# Reading a minibinder interface on a winged helix-turn-helix protein

Target sequence: MEIHLANLRYVYDSHEFYVDDRKIQVRPQSASLLLLFLKAPYYTVTKEEIISSLWRQGDSNAGDRVRRALSDLRAFFRENSVNLSIESSGYVHSLAVLKR

Starting binder: QNFDYEKAQEVLDAIEDAFENGPTAESLIKIANMIKDLFNEESVIQRVEEEKEEFEKSGDEELFLRFLFFIFPQATIEAVAEQAEEEANQ

Structure prediction before any mutation:
Amino acid sequence: MEIHLANLRYVYDSHEFYVDDRKIQVRPQSASLLLLFLKAPYYTVTKEEIISSLWRQGDSNAGDRVRRALSDLRAFFRENSVNLSIESSGYVHSLAVLKR
Amino acid sequence: QNFDYEKAQEVLDAIEDAFENGPTAESLIKIANMIKDLFNEESVIQRVEEEKEEFEKSGDEELFLRFLFFIFPQATIEAVAEQAEEEANQ
Repeated sequence: MEIHLANLRYVYDSHEFYVDDRKIQVRPQSASLLLLFLKAPYYTVTKEEIISSLWRQGDSNAGDRVRRALSDLRAFFRENSVNLSIESSGYVHSLAVLKR
Repeated sequence: QNFDYEKAQEVLDAIEDAFENGPTAESLIKIANMIKDLFNEESVIQRVEEEKEEFEKSGDEELFLRFLFFIFPQATIEAVAEQAEEEANQ
């Protein structure tokens, strides 16, 4: 079973990510966050869902960690030419497909 | 025609208000109509109507709100890119 979005593909059985059919390595935290988005309704997640999924407990630094995790995932999209963006408003975040 | 950035901001403000204060069926339908009017594009209008029909069956306000936030920035990116291309060709 696989998930496809834009030029990104995830293979459940092998836990592998592909961009344009090339296998890529994803840092563990970025992989977890990306999968949270890919499995969410309309690829849309809240800050609370991110915190709960990645760290299991919130603390005073959770907001900073969410910002850093999102920034890292955005950098991953840029570095690997993934045709996705993360669109954010307040505490809600969604993947958007970029077209050329 | 130029993309209506003021109306787009109104849509975004309405979506954010729904997330912060809780959506209602009335507020969600208003946002959906604003999105259709803002973009006025067959593919966007059709997709919004399809998801509105699903919302009317399920009553799931949160799910429909997530759809509206999903479709709005994607449609905005496409509309702004189309306008920039038109301006470059003038």

The target comes from a Bacteroides protein containing a winged helix-turn-helix domain, and the binder has 90 residues. The site spans target loop residues P41 to Y43, the neighboring T44 and E49, and the strands and loops from E87 to K99. Binder helix 4 lies across it, with help from helices 1 and 3.

All structures and outcomes here come from computation, not experiment. Each variant carries substitutions in the binder and is compared with the working design, the best one so far.

## The flanks of the site

The first variant changes E to Q at position 16 and L to E at position 63. E16, on helix 1, hydrogen-bonds to target S89, while L63, on helix 4, rests against target P41 and Y42. Predicted affinity decreases relative to the starting design. The variant cannot be placed reliably on the target. A charge beside two rings may be unfavorable, though Q16 could also be responsible.

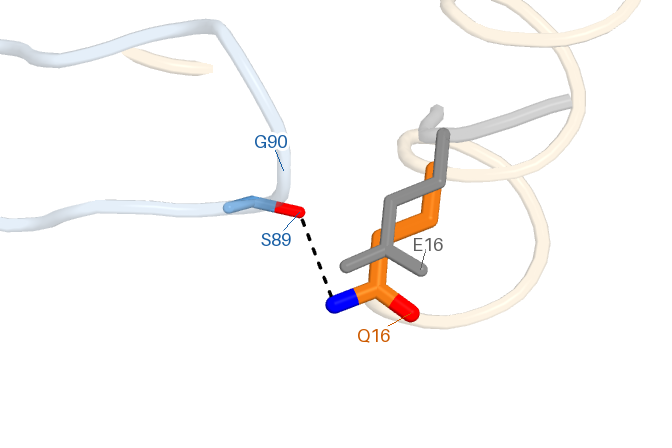
E to Q at position 16 near target S89 and G90, with the old side chain gray, the new one orange and target residues blue. Only one of the repeated predictions is pictured each time, with dashes for its possible hydrogen bonds; a bond that most other predictions lack is treated as absent in the text.

Next come K to D at position 30, P to V at 73 and I to K at 77. K30, on helix 2, has no lasting target contact; on helix 4, P73 touches target E87 and I77 touches target L98. Predicted binding improves greatly. D30 stays clear of the target, V73 keeps the E87 contact, and K77 trades L98 for a salt bridge with E87. Binder F69 loses touch with target E87 and S88. The charge pair probably helps, as may removing a proline, which interrupts a helix's backbone hydrogen bonds, but their shares cannot be separated. This becomes the working design.

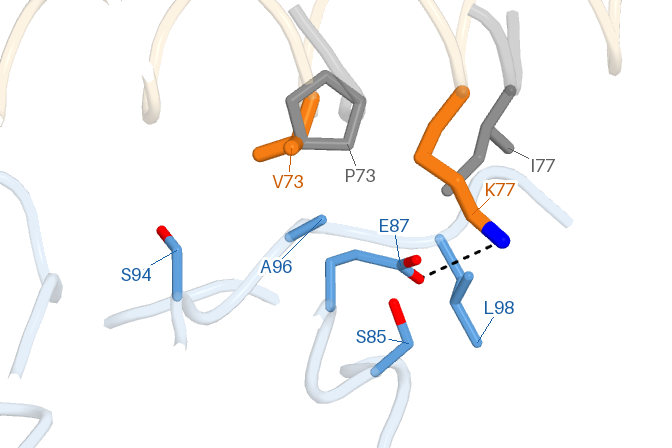
I to K at position 77 and P to V at 73, with target S85, E87, S94, A96 and L98.

## Around target Y42

Consider R to W at position 47 with F to A at 67. R47, on helix 3, only grazes target Y42, whereas F67, on helix 4, lies against it. This binder is predicted to bind much more weakly, and no dependable arrangement emerges. Alanine probably leaves a gap where a ring met the tyrosine, and W47 may add crowding.

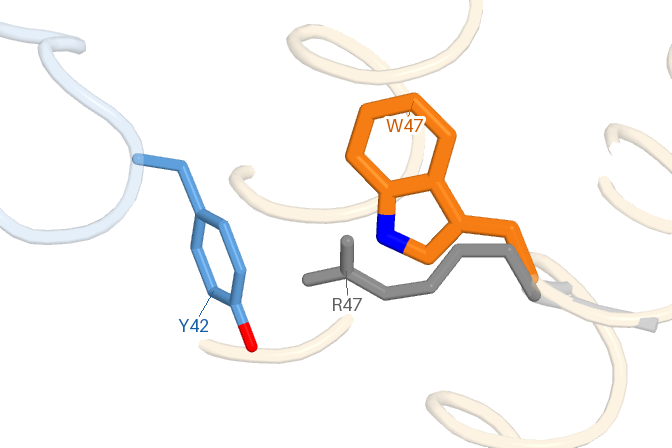
R to W at position 47 beside target Y42, overlaid on the working design's pose.

Another variant takes L to W at position 63, F to Q at 70 and K to R at 77. L63 touches target P41 and Y42, F70 touches Y42 and Y43, and K77 pairs with E87. Computed affinity falls. W63 and Q70 both keep Y42 but lose their other partners, although binder R66 now touches target P41. Q70 gains a hydrogen bond to the target's L95 backbone, and R77 retains the salt bridge while reaching L98. These gains may not repay the loss of an aromatic ring at 70.

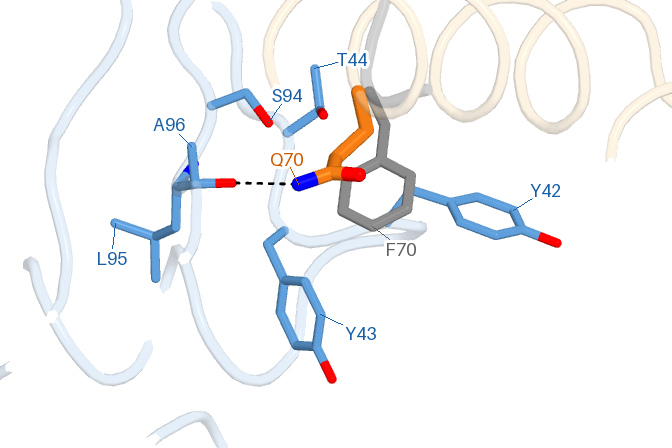
F to Q at position 70, with target Y42, Y43, T44, S94, L95 and A96.

Now take E to Q at position 20, E to D at 51 and Q to G at 74. E20 has no persistent contact, E51 on helix 3 hydrogen-bonds to target Y42, and Q74 on helix 4 hydrogen-bonds to the backbone of target V97. Predicted binding deteriorates sharply, and the complex is poorly defined. The shorter aspartate may not reach Y42, while glycine removes the side-chain amide and tends to loosen helices.

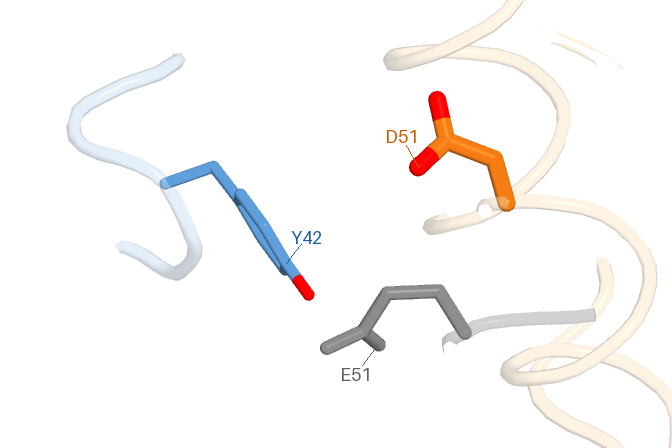
E to D at position 51 beside target Y42.

## Helix 4 across the strands and loop

The following variant has V to S at position 73, Q to K at 74 and K to V at 77. V73 and K77 meet target E87, and Q74 bonds to V97. It is expected to bind far more weakly. S73 and V77 still touch E87, but the salt bridge is gone and K74 finds no stable partner. Binder F70 also loses target Y43, and binder E78 loses target K99. The missing polar links are a likely cause; moving the positive charge to 74 does not replace them.

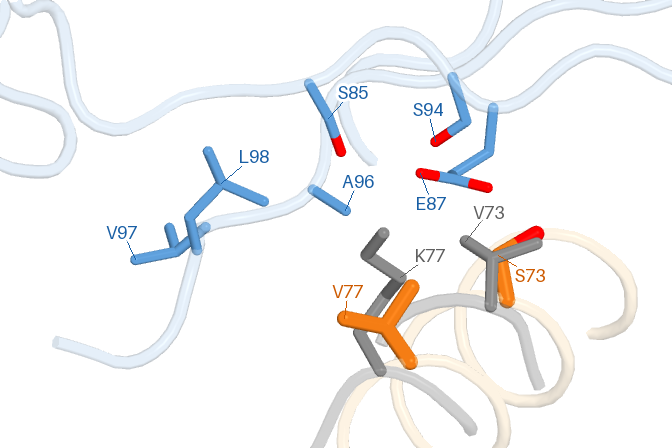
K to V at position 77 and V to S at 73, with target S85, E87, S94, A96, V97 and L98.

We turn to L to I at position 12 and F to W at 67. L12, on helix 1, brushes target S89, and F67 sits against target Y42. Modelled affinity drops steeply, with no trustworthy placement of the binder. Tryptophan may be too large for this space, although the branching of I12 could also disturb helix 1.

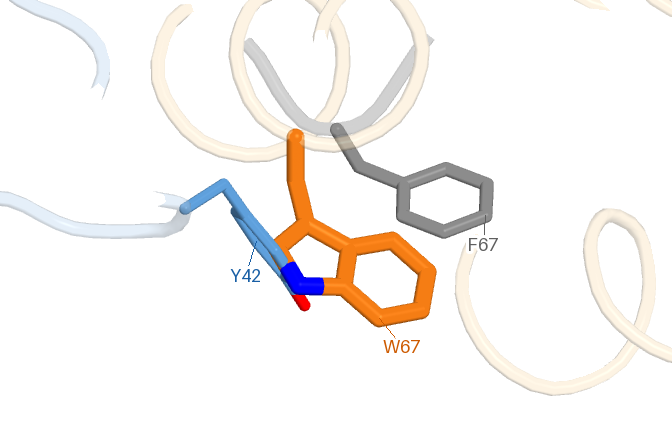
F to W at position 67 beside target Y42, overlaid on the working design's pose.

Next are F to K at position 69, Q to W at 74 and E to S at 78, all on helix 4. F69 covers target S89, V92, H93 and S94, Q74 bonds to V97, and E78 touches K99. Predicted binding worsens greatly, and the binder's position is uncertain. Lysine is probably a poor replacement for a flat, nonpolar ring, and tryptophan is unlikely to reproduce glutamine's hydrogen bond.

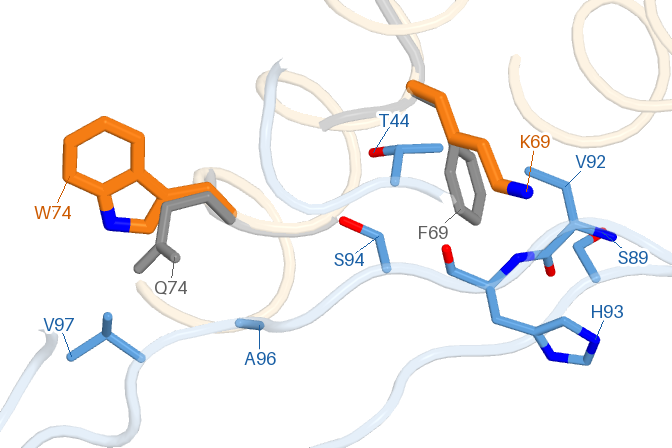
F to K at position 69 and Q to W at 74, overlaid on the working design's pose, with target T44, S89, V92, H93, S94, A96 and V97.

A further variant combines L to I at position 63, F to Y at 67 and Q to W at 74. L63 and F67 share target Y42, and Q74 reaches V97. It is predicted to bind much less strongly, again without a well-defined complex. W74 is a suspect it shares with the previous variant, so we cannot tell whether the modest changes at 63 and 67 are tolerated.

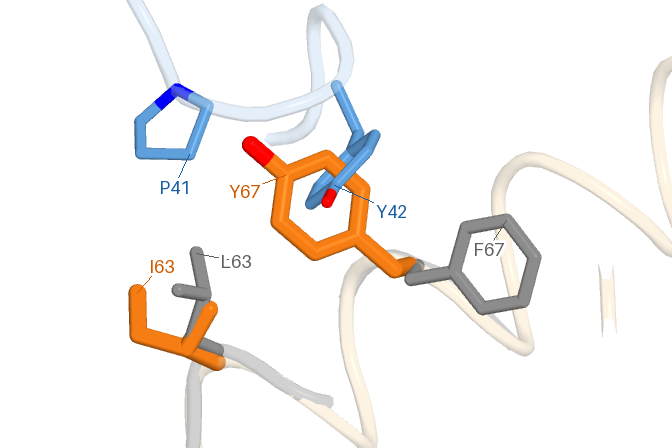
F to Y at position 67 and L to I at 63, overlaid on the working design's pose, with target P41 and Y42.

## Target S89 and the P41 loop

Take E to S at position 16 and F to L at 67, where the old residues meet target S89 and Y42 respectively. Computed affinity decreases greatly. S16 keeps a hydrogen bond to S89 but no longer presses against it, while binder L12 gains contact there. L67 still touches Y42, yet binder E51 loses that tyrosine entirely. This suggests that the shape at 67 helps organize the residues around Y42.

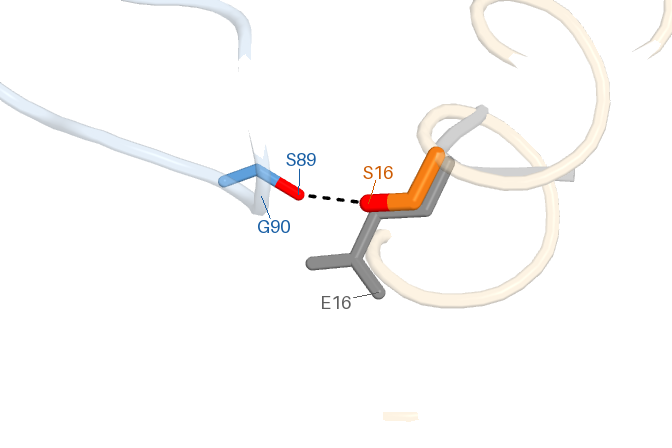
E to S at position 16, with target S89 and G90.

Now L changes to F at position 63 and V to H at 73. L63 lies against target P41 and Y42, and V73 against target E87. Predicted binding deteriorates severely. Both new residues keep the same partners, so the contacts do not explain the result.

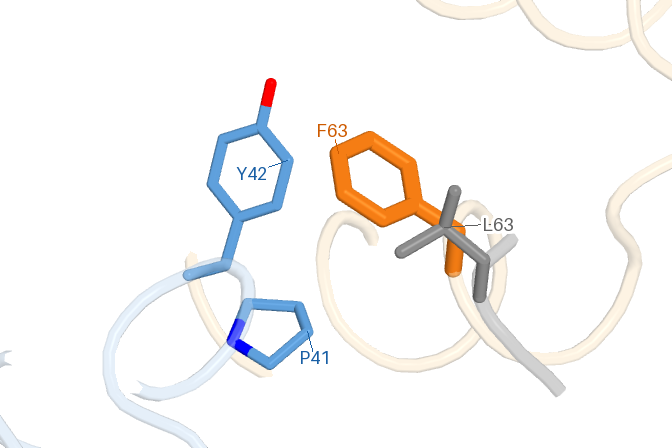
L to F at position 63, with target P41 and Y42.

## Target T44, E49 and their neighbors

The next substitutions are F to W at position 19 and R to F at 66. F19, on helix 1, touches target V92. R66, on helix 4, hydrogen-bonds to the backbone of target T44 and forms a salt bridge with target E49. This binder is expected to bind far more weakly and has no reliable placement. Phenylalanine can make neither polar interaction, which is a plausible cause, though W19 may contribute.

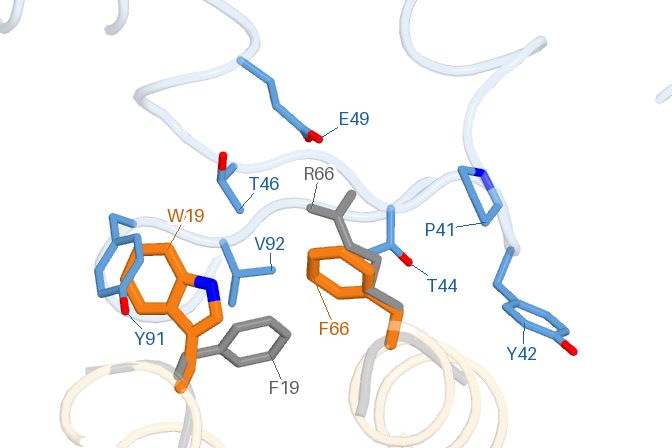
R to F at position 66 and F to W at 19, overlaid on the working design's pose, with target P41, Y42, T44, T46, E49, Y91 and V92.

Another variant pairs R to Q at position 47, at the edge of target Y42, with R to L at 66, which faces T44 and E49. Predicted affinity falls sharply, and the arrangement is unresolved. Leucine suits a helix but offers no charge or side-chain hydrogen bond, again suggesting that this spot needs arginine's polar tip.

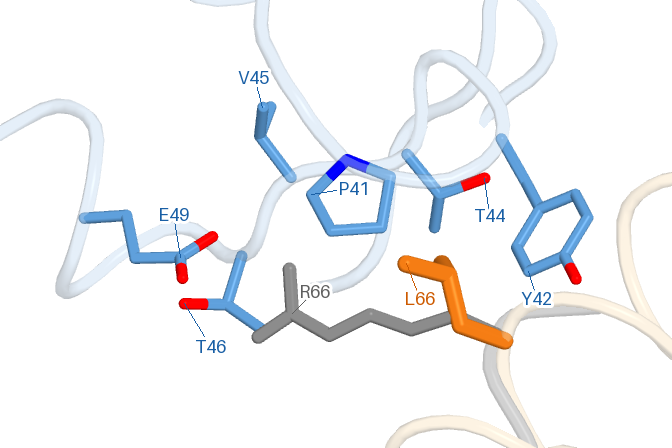
R to L at position 66, overlaid on the working design's pose, with target P41, Y42, T44, V45, T46 and E49.

## Target Y42 and the S89 to V92 turn

Consider F to W at position 70 and V to E at 80, both on helix 4. F70 touches target Y42 and Y43, while V80 has no consistent contact. Predicted binding improves. W70 keeps Y42 but not Y43, and E80 stays off the target. On helix 1, L12 settles against target S89 and E20 reaches target Y91. The larger ring may seat the binder better, though an indirect effect of E80 is possible. Both substitutions enter the working design.

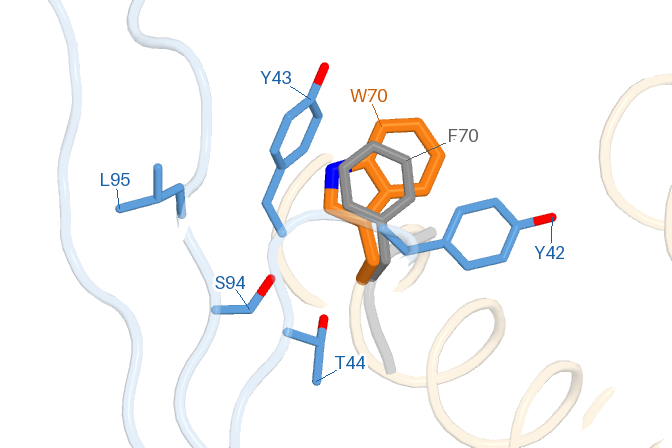
F to W at position 70, with target Y42, Y43, T44, S94 and L95.

Next come E to A at position 20, which touches target Y91, and L to R at 63, which touches target P41 and Y42. This binder is predicted to bind about as strongly as the working design, which is retained. A20 loses Y91, and R63 keeps only Y42. The lost contacts seem dispensable, and arginine's long stem may stand in for leucine against the tyrosine.

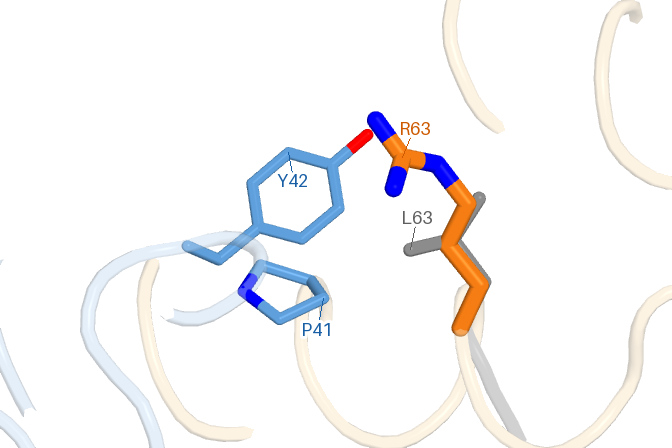
L to R at position 63, with target P41 and Y42.

Now take E to P at position 20, R to Q at 66 and F to L at 67. The old residues meet target Y91, the T44 and E49 pair, and Y42 respectively. Modelled affinity decreases greatly, and no credible complex forms. Proline may distort helix 1, glutamine cannot form the salt bridge, and leucine lacks the ring; any of these could be responsible.

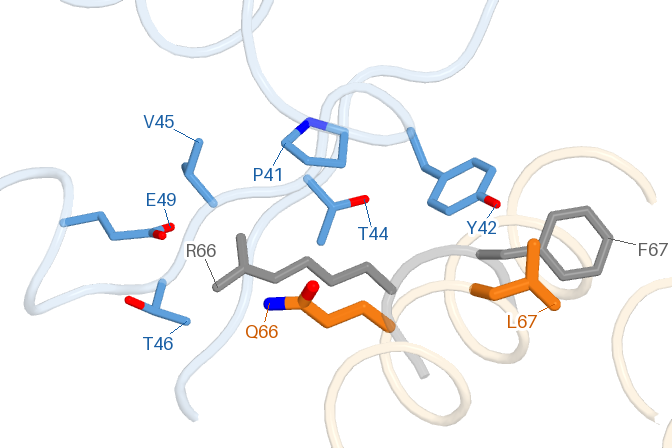
R to Q at position 66 and F to L at 67, with target P41, Y42, T44, V45, T46 and E49.

Another variant has L to N at position 12, F to I at 19 and F to L at 69. L12 touches target S89, F19 touches V92, and F69 spans S89 and V92 to S94. Predicted binding worsens greatly. N12 only skims S89 and L69 loses H93, although I19 adds S89 and Y91. Binder E16 loses its hydrogen bond to S89, and E20 leaves Y91. The smaller side chains probably fit this turn less well.

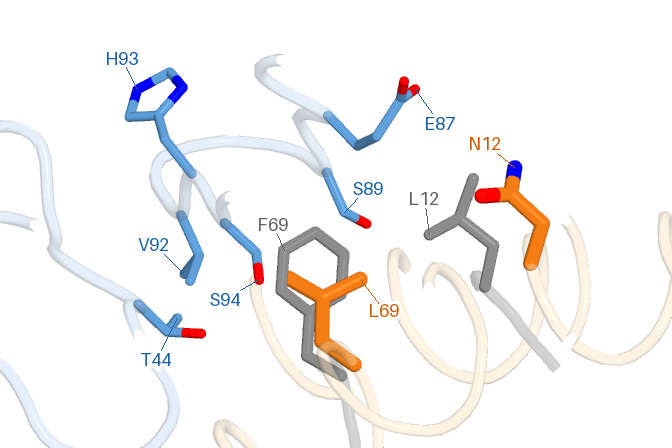
F to L at position 69 and L to N at 12, with target T44, E87, S89, V92, H93 and S94.

## What the target wants

The best design carries K to D at position 30, P to V at 73, I to K at 77, F to W at 70 and V to E at 80. Its modelled interface is well defined, and it is predicted to bind far more strongly than the start.

Final binder: QNFDYEKAQEVLDAIEDAFENGPTAESLIDIANMIKDLFNEESVIQRVEEEKEEFEKSGDEELFLRFLFWIFVQATKEAEAEQAEEEANQ

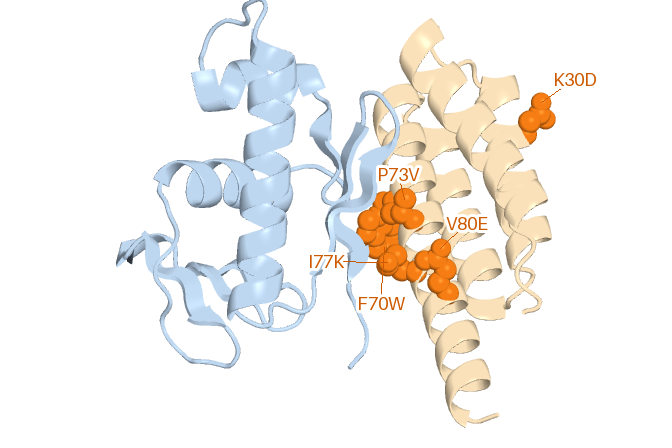
The final complex, with the target pale blue, the binder pale orange and side chains that differ from the start as orange spheres.

Because substitutions came in groups, preferences at single positions are inferences. The predictions favor a helix 4 that combines aromatic and polar contacts. Binder F67 and W70 lie against target Y42, and F69 covers S89 and V92 to S94. Binder R66 links target T44 and E49, Q74 bonds to the V97 backbone, and K77 pairs with E87, with a compact valine at 73 beside it.

From the other helices, the predictions favor keeping binder E51 against target Y42, L12 and E16 against S89, and F19 against V92. Positions 20 and 63 have some freedom, accepting alanine and arginine together.

They argue against replacing R66 or Q74, removing the positive charge at 77, or swapping the phenylalanines at 19, 67 and 69. They also caution against glutamate or bulky rings at 63, and against proline or glycine within the contact helices.